The target, a co-chaperone DjlA N-terminal domain-containing protein from Archangiaceae: MTPSAEDRFNTEIIKLLLQVAWSDRQLTHAEHLVIFGLGRSWNVPEADLQSLLGALKAGGPLPEPDLAILRTRPDDVLEAARALAVSDGSFADSEKALIDRIKGMLSIP

The starting binder, a nanobody numbered sequentially rather than by an antibody scheme: QVQLVESGGGLVQVGGSLRLSCVVSGSSFNDRTMGWYRQAPGKRREMVADIYSNGDTDYAGSVKGRFTISRDNAKKTSYLQMNNVKPEDTGVYYCRLGRFEPYWGQGTQVTVSS

Modelled complex:
Amino acid sequence: MTPSAEDRFNTEIIKLLLQVAWSDRQLTHAEHLVIFGLGRSWNVPEADLQSLLGALKAGGPLPEPDLAILRTRPDDVLEAARALAVSDGSFADSEKALIDRIKGMLSIP
Amino acid sequence: QVQLVESGGGLVQVGGSLRLSCVVSGSSFNDRTMGWYRQAPGKRREMVADIYSNGDTDYAGSVKGRFTISRDNAKKTSYLQMNNVKPEDTGVYYCRLGRFEPYWGQGTQVTVSS
């Protein structure tokens, strides 16, 4: 079965969230659980989640997110980022810092 | 508190037109996806139309060419213009703010009569 466009978009969001959380090659156990939990609640295909988890456990490299796809729906990407910031009280960056970083990556104001 | 209030529902004849409105309060509107969904009795709620913050739109195939979603950011309002309505358009219409962590309105009934 070919993944739907929605499935592809949702997987790329999880890749983006992992990249911003992995920026210093250090992902806490809590961040790990939150990001994959959000992926499941957002119906990211389980095969994609298991592949990303495998790469994470092997120490990288993590697949690069497709920013072109993510730029087509920036409000949905920012909504996902806000959900991460709210869900993970141990996240190192503030919500504003996380949002600003993602806006920079997506080249949006 | 975030609130979504739908209005404009009612009885409409086959082939007629109706305009639904959804006013949002208590949340940022301009950077959020808005949508209209509908539910007929005994069926699951289904997507009708989405409008993104950049103005792009997406429609269910069954309504494409007949319905138009729009937004007015100054009024924090989303609109669904329903033209050439059919009996299968009957149902409760819900507005939706956001996609992953959505807020829903209470719904407004649309009934298409012959």

The site was mostly helical, with an acidic stretch (target D75, D76 and E79), a nonpolar patch (I13, W42 and A80) and a basic loop residue, R73. The binder's CDR1 and CDR2 loops met D75, while CDR3 reached the nonpolar patch and made backbone hydrogen bonds to E79. Every structure and binding outcome here was computed, and none was measured. Each design was made from the best one so far, called the template.

## Design 1: Y52→K

Binder Y52, in CDR2, rested against target R73. Once Y52→K was made, the predicted interaction was undermined, and the edit was dropped. No reliable pose emerged, so contacts could not explain the loss; lysine may have been a poor substitute for the flat ring.

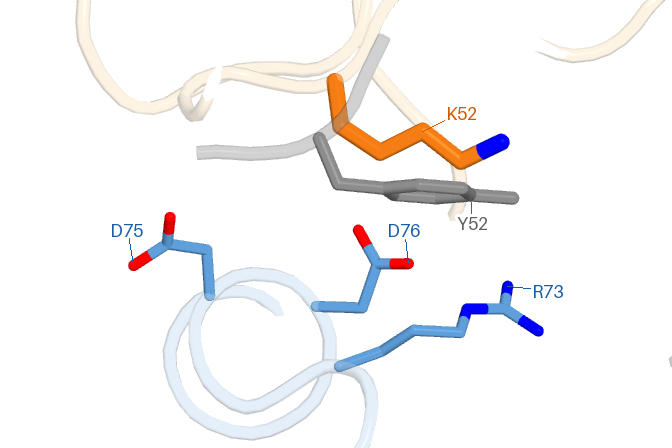
Y52→K near target R73, D75 and D76, with the old side chain gray, the new one orange and target residues blue. The close-ups each come from a single predicted structure, whose polar contacts are dashed; only those that persist from model to model count as bonds in the text.

## Design 2: F100→L

Binder F100, in CDR3, lay against target N10, I13, W42, D76, E79 and A80. Predicted affinity for the F100→L variant went up, and it became the template.

Leucine kept the packing with W42, E79 and A80 and the backbone hydrogen bond to E79. Elsewhere, binder R32 came near target R82, a like charge. These contacts did not readily explain the gain, though the smaller side chain may have fitted this loop more easily.

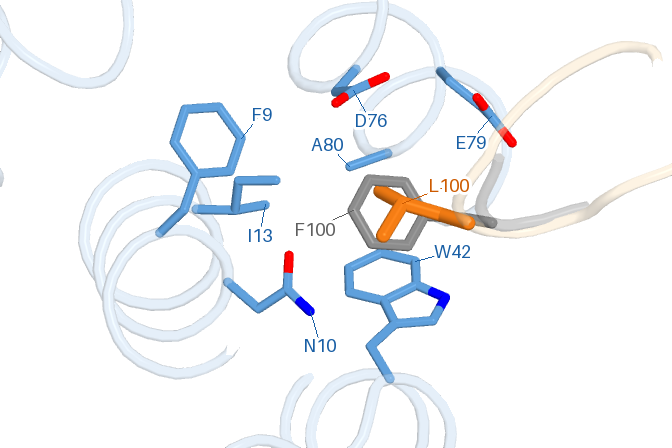
F100→L among target N10, I13, W42, E79 and A80.

## Design 3: Y52→R

Binder Y52 still leaned on target R73. For the Y52→R variant, modelled binding probably improved, and the edit was carried forward.

R52 packed against target R73 and D75, and binder D50 gained a salt bridge to R73. Since lysine had fared worse, positive charge alone was an unlikely cause. Arginine's flat guanidinium group may have replaced the ring's packing, with nearby acids offsetting repulsion from R73.

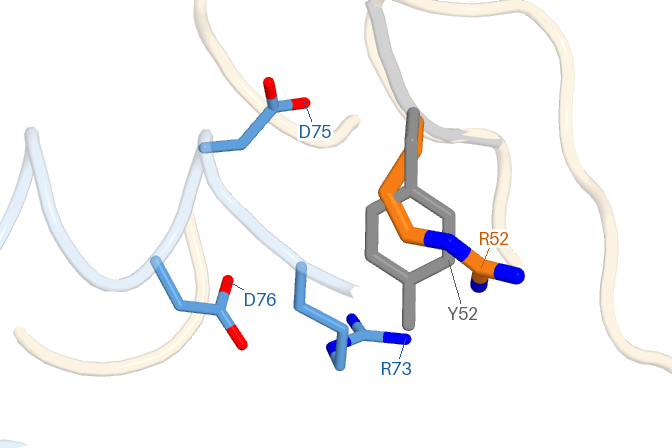
Y52→R beside target R73, D75 and D76.

## Design 4: D31→Y + T33→D + S53→N

Binder D31 formed a salt bridge with target R82, while binder T33 and S53 hydrogen-bonded to target D75. With these edits, the interface was predicted to bind far worse, and the template stayed. The pose was uncertain. Losing the bridge or placing an acid beside D75 could have hurt, but neither was tested alone.

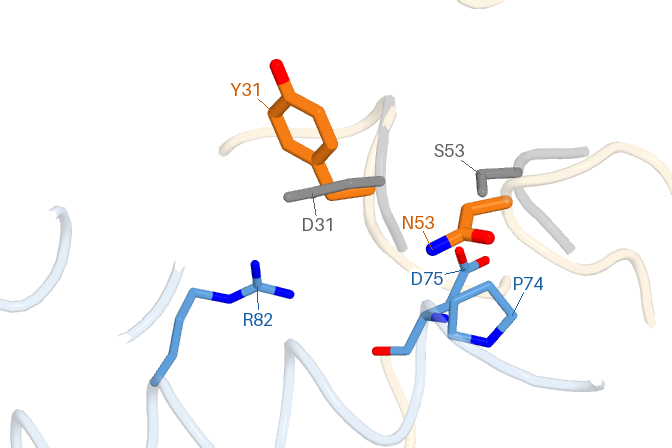
D31→Y + S53→N laid onto the template's pose, near target P74, D75 and R82.

## Design 5: D50→Y + S53→R + L100→Y

Binder D50 paired with target R73, S53 bonded to target D75, and L100 touched target W42, E79 and A80. The variant was expected to lose much of its affinity and was set aside. It had no dependable placement. Three larger side chains may have crowded the interface, and the D50 charge was gone too.

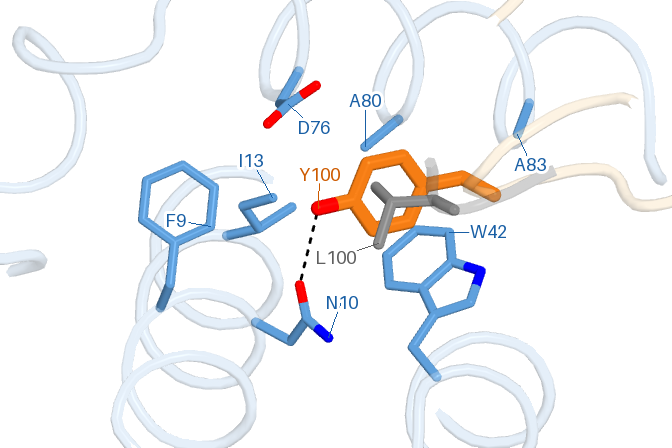
L100→Y among target F9, N10, I13, W42 and D76.

## Design 6: E101→L

Binder E101, in CDR3, hydrogen-bonded to target W42, touched A83 and made a backbone bond to E79. Once E101→L was made, the computed interaction was severely undermined, and the edit was not kept. Leucine retained the E79 and A83 contacts but could not bond to W42. In this setting it apparently gave up a polar contact for nothing in return.

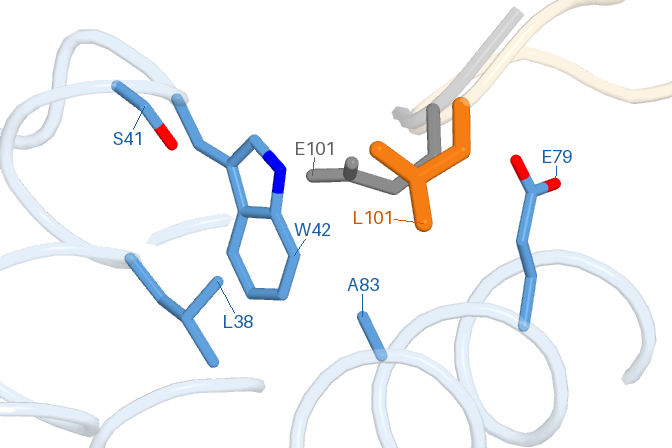
E101→L near target W42, E79 and A83.

## Design 7: L100→Y

Binder L100 sat against target W42, E79 and A80. Predicted affinity for the L100→Y variant went down, so the template kept leucine.

Tyrosine reached further, adding hydrogen bonds to target N10 and R73, a backbone bond to W42, and packing with N10, I13 and D76. However, binder T33 lost its bonds to target D75, and binder D50 lost its bridge to R73. The local gains seemingly cost more elsewhere than they were worth.

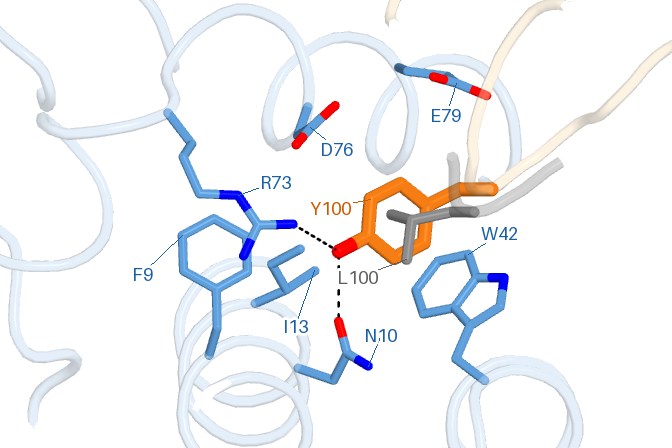
L100→Y with target N10, I13, W42, R73 and D76.

## Design 8: D50→M

Binder D50, in CDR2, held the salt bridge to target R73. For the D50→M variant, modelled binding probably deteriorated sharply, and the edit was discarded. No trustworthy pose was found. Neutral methionine cannot balance a charge, which may have mattered where binder R52 and target R73 lay close together.

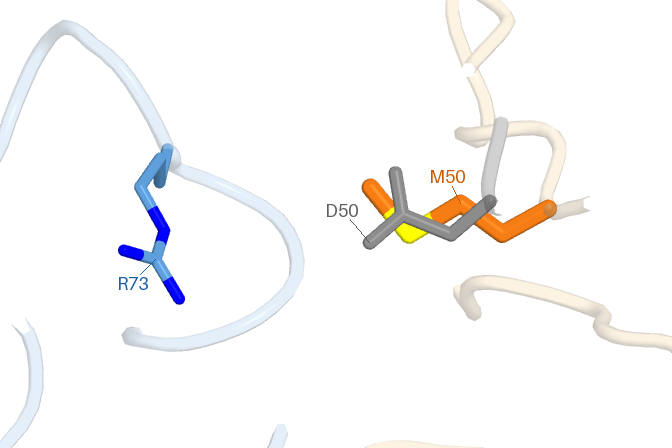
D50→M beside target R73.

## Design 9: L100→Y + E101→L + P102→L

Binder L100 touched target W42, E79 and A80, E101 bonded to W42 and E79, and P102 only grazed E79. With these edits, the interface was predicted to bind far better, and this design became the template.

Y100 hydrogen-bonded to target E6, N10 and R73, made backbone bonds to W42 and E79, and packed across N10, I13, W42, D76, E79 and A80. L101 spread over target R82, A83 and V86, while L102 made no lasting contact. Binder R32 gained a salt bridge to target E79, although binder D31 lost its bridge to R82 and T33 its bonds to D75.

L100→Y and E101→L had each hurt alone. Removing proline's backbone constraint may have let both side chains settle, but P102→L was never isolated, so the credit belonged to the combination.

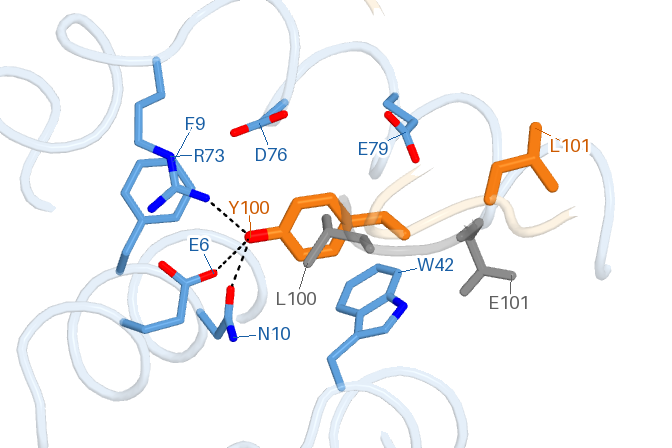
L100→Y + E101→L with target E6, N10, W42, R73 and E79.

## Design 10: D31→N + R32→Y + Y100→N

Binder D31 now lay against target D75, a like charge, R32 paired with target E79, and Y100 covered the nonpolar patch. The variant was expected to lose a great deal of affinity, leaving the template unchanged. Its pose was unresolved. Losing both the salt bridge and the ring at 100 plausibly outweighed any relief of repulsion at D75.

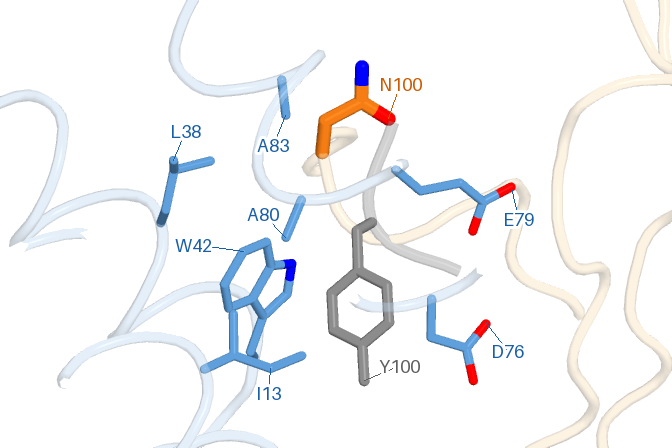
Y100→N among target I13, W42, D76, E79 and A80.

## Design 11: D31→N + G98→R + Y100→L

Binder D31 touched target D75, G98 in CDR3 brushed target E79, and Y100 bonded to target E6, N10 and R73. Once these edits were made, the predicted interaction was greatly weakened, and none was kept. No clear pose resulted. Leucine had served in an earlier loop but lacked tyrosine's hydroxyl, and arginine may have fitted poorly in place of glycine.

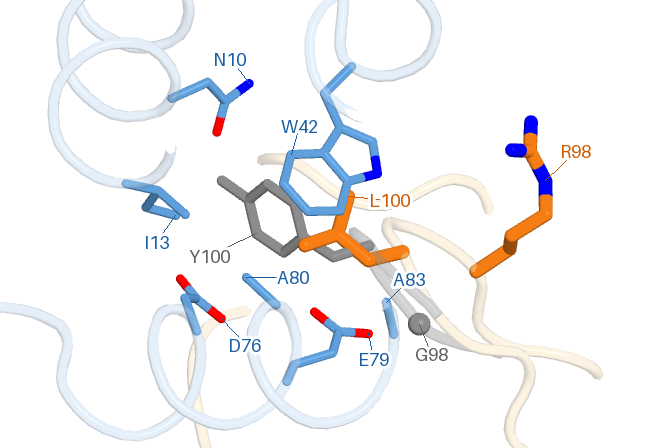
G98→R + Y100→L near target N10, W42, D76 and E79.

## Design 12: T33→I

Binder T33, in CDR1, made only glancing contact with target D76. Predicted affinity for the T33→I variant went down steeply, and threonine stayed.

I33 had no persistent target contact. Binder R52 gained a salt bridge to target D76 while approaching the like-charged R73, and binder L101 added packing with target E79. These shifts did not account for so large a loss; threonine may have helped shape the binder's loops.

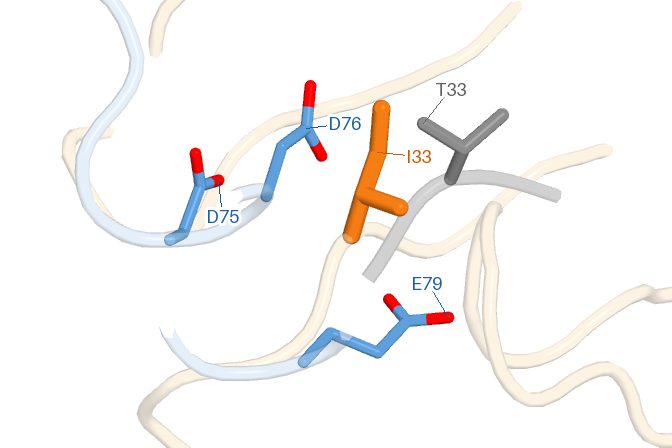
T33→I near target D75, D76 and E79.

## Design 13: G98→F + R99→N + L101→Q

Binder G98 skimmed target E79, R99 formed a salt bridge with target E6, and L101 covered target R82, A83 and V86. For this variant, computed binding probably deteriorated badly, and the template stood. The complex could not be placed with confidence. Added bulk at 98, lost charge at 99 and polarity at 101 were all possible causes.

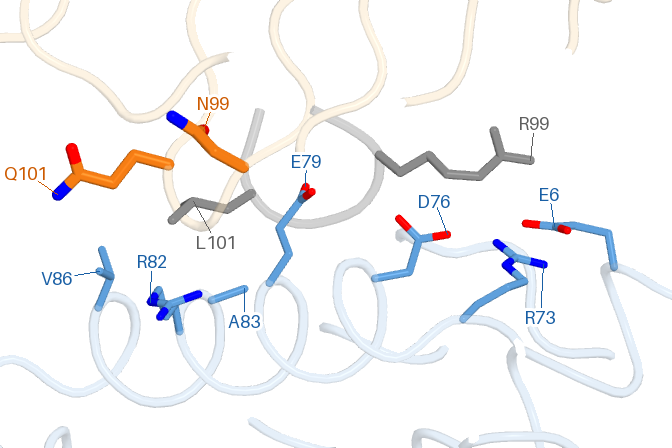
R99→N + L101→Q laid onto the template's pose, near target E6, E79, R82, A83 and V86.

## Design 14: R32→F + S53→T + Y100→H

Binder R32 bridged to target E79, S53 lightly touched target D75, and Y100 lay against target I13 and W42. With these edits, the interface was predicted to bind far worse, and they were dropped. The pose remained doubtful. Phenylalanine could not pair with E79, and histidine may have been too short for tyrosine's hydrogen bonds, but the effects were not separated.

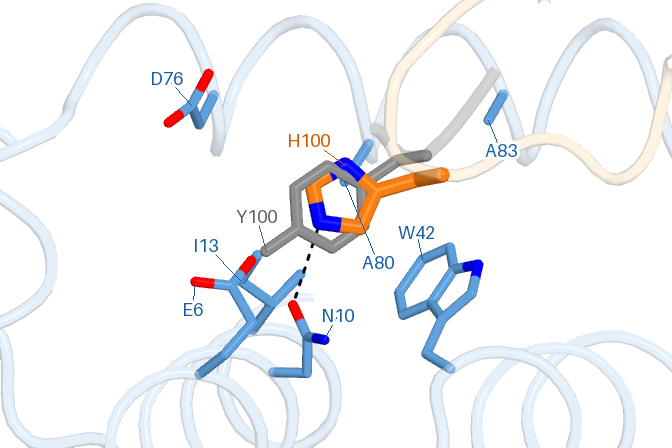
Y100→H among target E6, N10, I13 and W42.

## Design 15: Y100→M

Binder Y100 combined broad packing around target W42 with hydrogen bonds to E6, N10 and R73. The Y100→M variant was expected to lose affinity heavily, so tyrosine stayed. Although no reliable pose was available, this single edit suggested that a flexible nonpolar side chain was not enough in the remodelled loop.

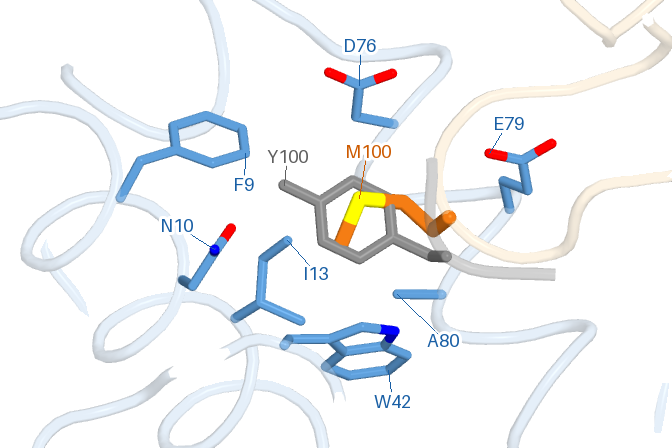
Y100→M among target F9, N10, I13, W42 and A80.

## Design 16: T33→L + R99→Y + Y100→F

Binder T33 grazed target D76, R99 paired with target E6 near R73, and Y100 bonded to target E6, N10 and R73. Once these edits were made, the modelled interaction was strongly undermined, and the template was retained.

F100 kept the ring's packing and added target F9, while Y99 took over the hydrogen bonds to E6, N10 and R73, without the salt bridge. L33 made no stable contact, and binder R52 again moved near target R73 and D76. That resemblance to T33→I made position 33 a suspect, so the missing hydroxyl at 100 could not be singled out.

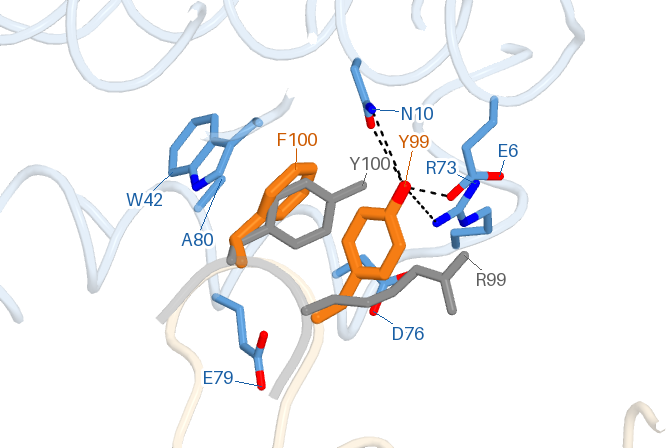
R99→Y + Y100→F with target E6, N10, W42 and R73.

## Design 17: T33→I + S53→L + Y100→E

Binder T33 and S53 lay at the fringes of target D76 and D75, respectively, and Y100 occupied the nonpolar patch. Predicted affinity for this variant fell a long way, and it was not carried forward. No convincing pose appeared. T33→I had already hurt alone, and glutamate probably suited neither the nonpolar patch nor the neighbouring target acids.

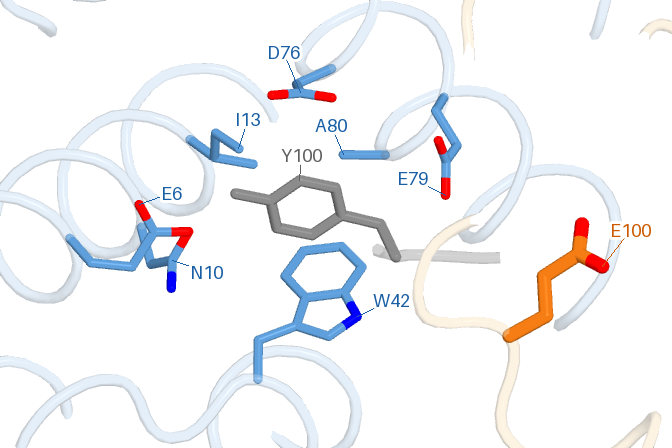
Y100→E laid onto the template's pose, among target E6, W42, D76 and E79.

## What the target wanted

Design 9 was the best overall, with far better predicted binding than the start. It carried Y52→R + F100→Y + E101→L + P102→L.

Its sequence: QVQLVESGGGLVQVGGSLRLSCVVSGSSFNDRTMGWYRQAPGKRREMVADIRSNGDTDYAGSVKGRFTISRDNAKKTSYLQMNNVKPEDTGVYYCRLGRYLLYWGQGTQVTVSS

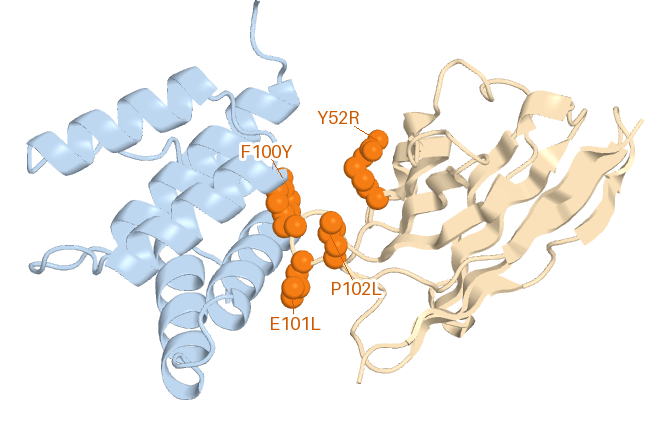
The whole final complex, with the target pale blue, the binder pale orange and side chains that differ from the start as orange spheres.

In the confidently modelled final interface, binder positions 99 to 101 carried most of the contact, each making a backbone hydrogen bond to target E79. The predictions favored tyrosine at 100, with its ring against target I13, W42 and A80 and hydrogen bonds to E6, N10 and R73. They favored leucine at 101, over target R82, A83 and V86. Both preferences appeared only when these residues came together with leucine replacing proline at 102.

Around this core, the favored design paired binder R99 with target E6 and binder R32 with target E79. Single edits also supported aspartate at binder 50, arginine at 52 and threonine at 33, although none was a main contact in the final complex.

The predictions argued against lysine at 52, methionine at 50, larger nonpolar residues at 33 and methionine in place of Y100. Other replacements of Y100, bulk at 53 or 98, and removal of R32 or R99 also fared poorly, but only within combined edits, so their individual costs remained unknown.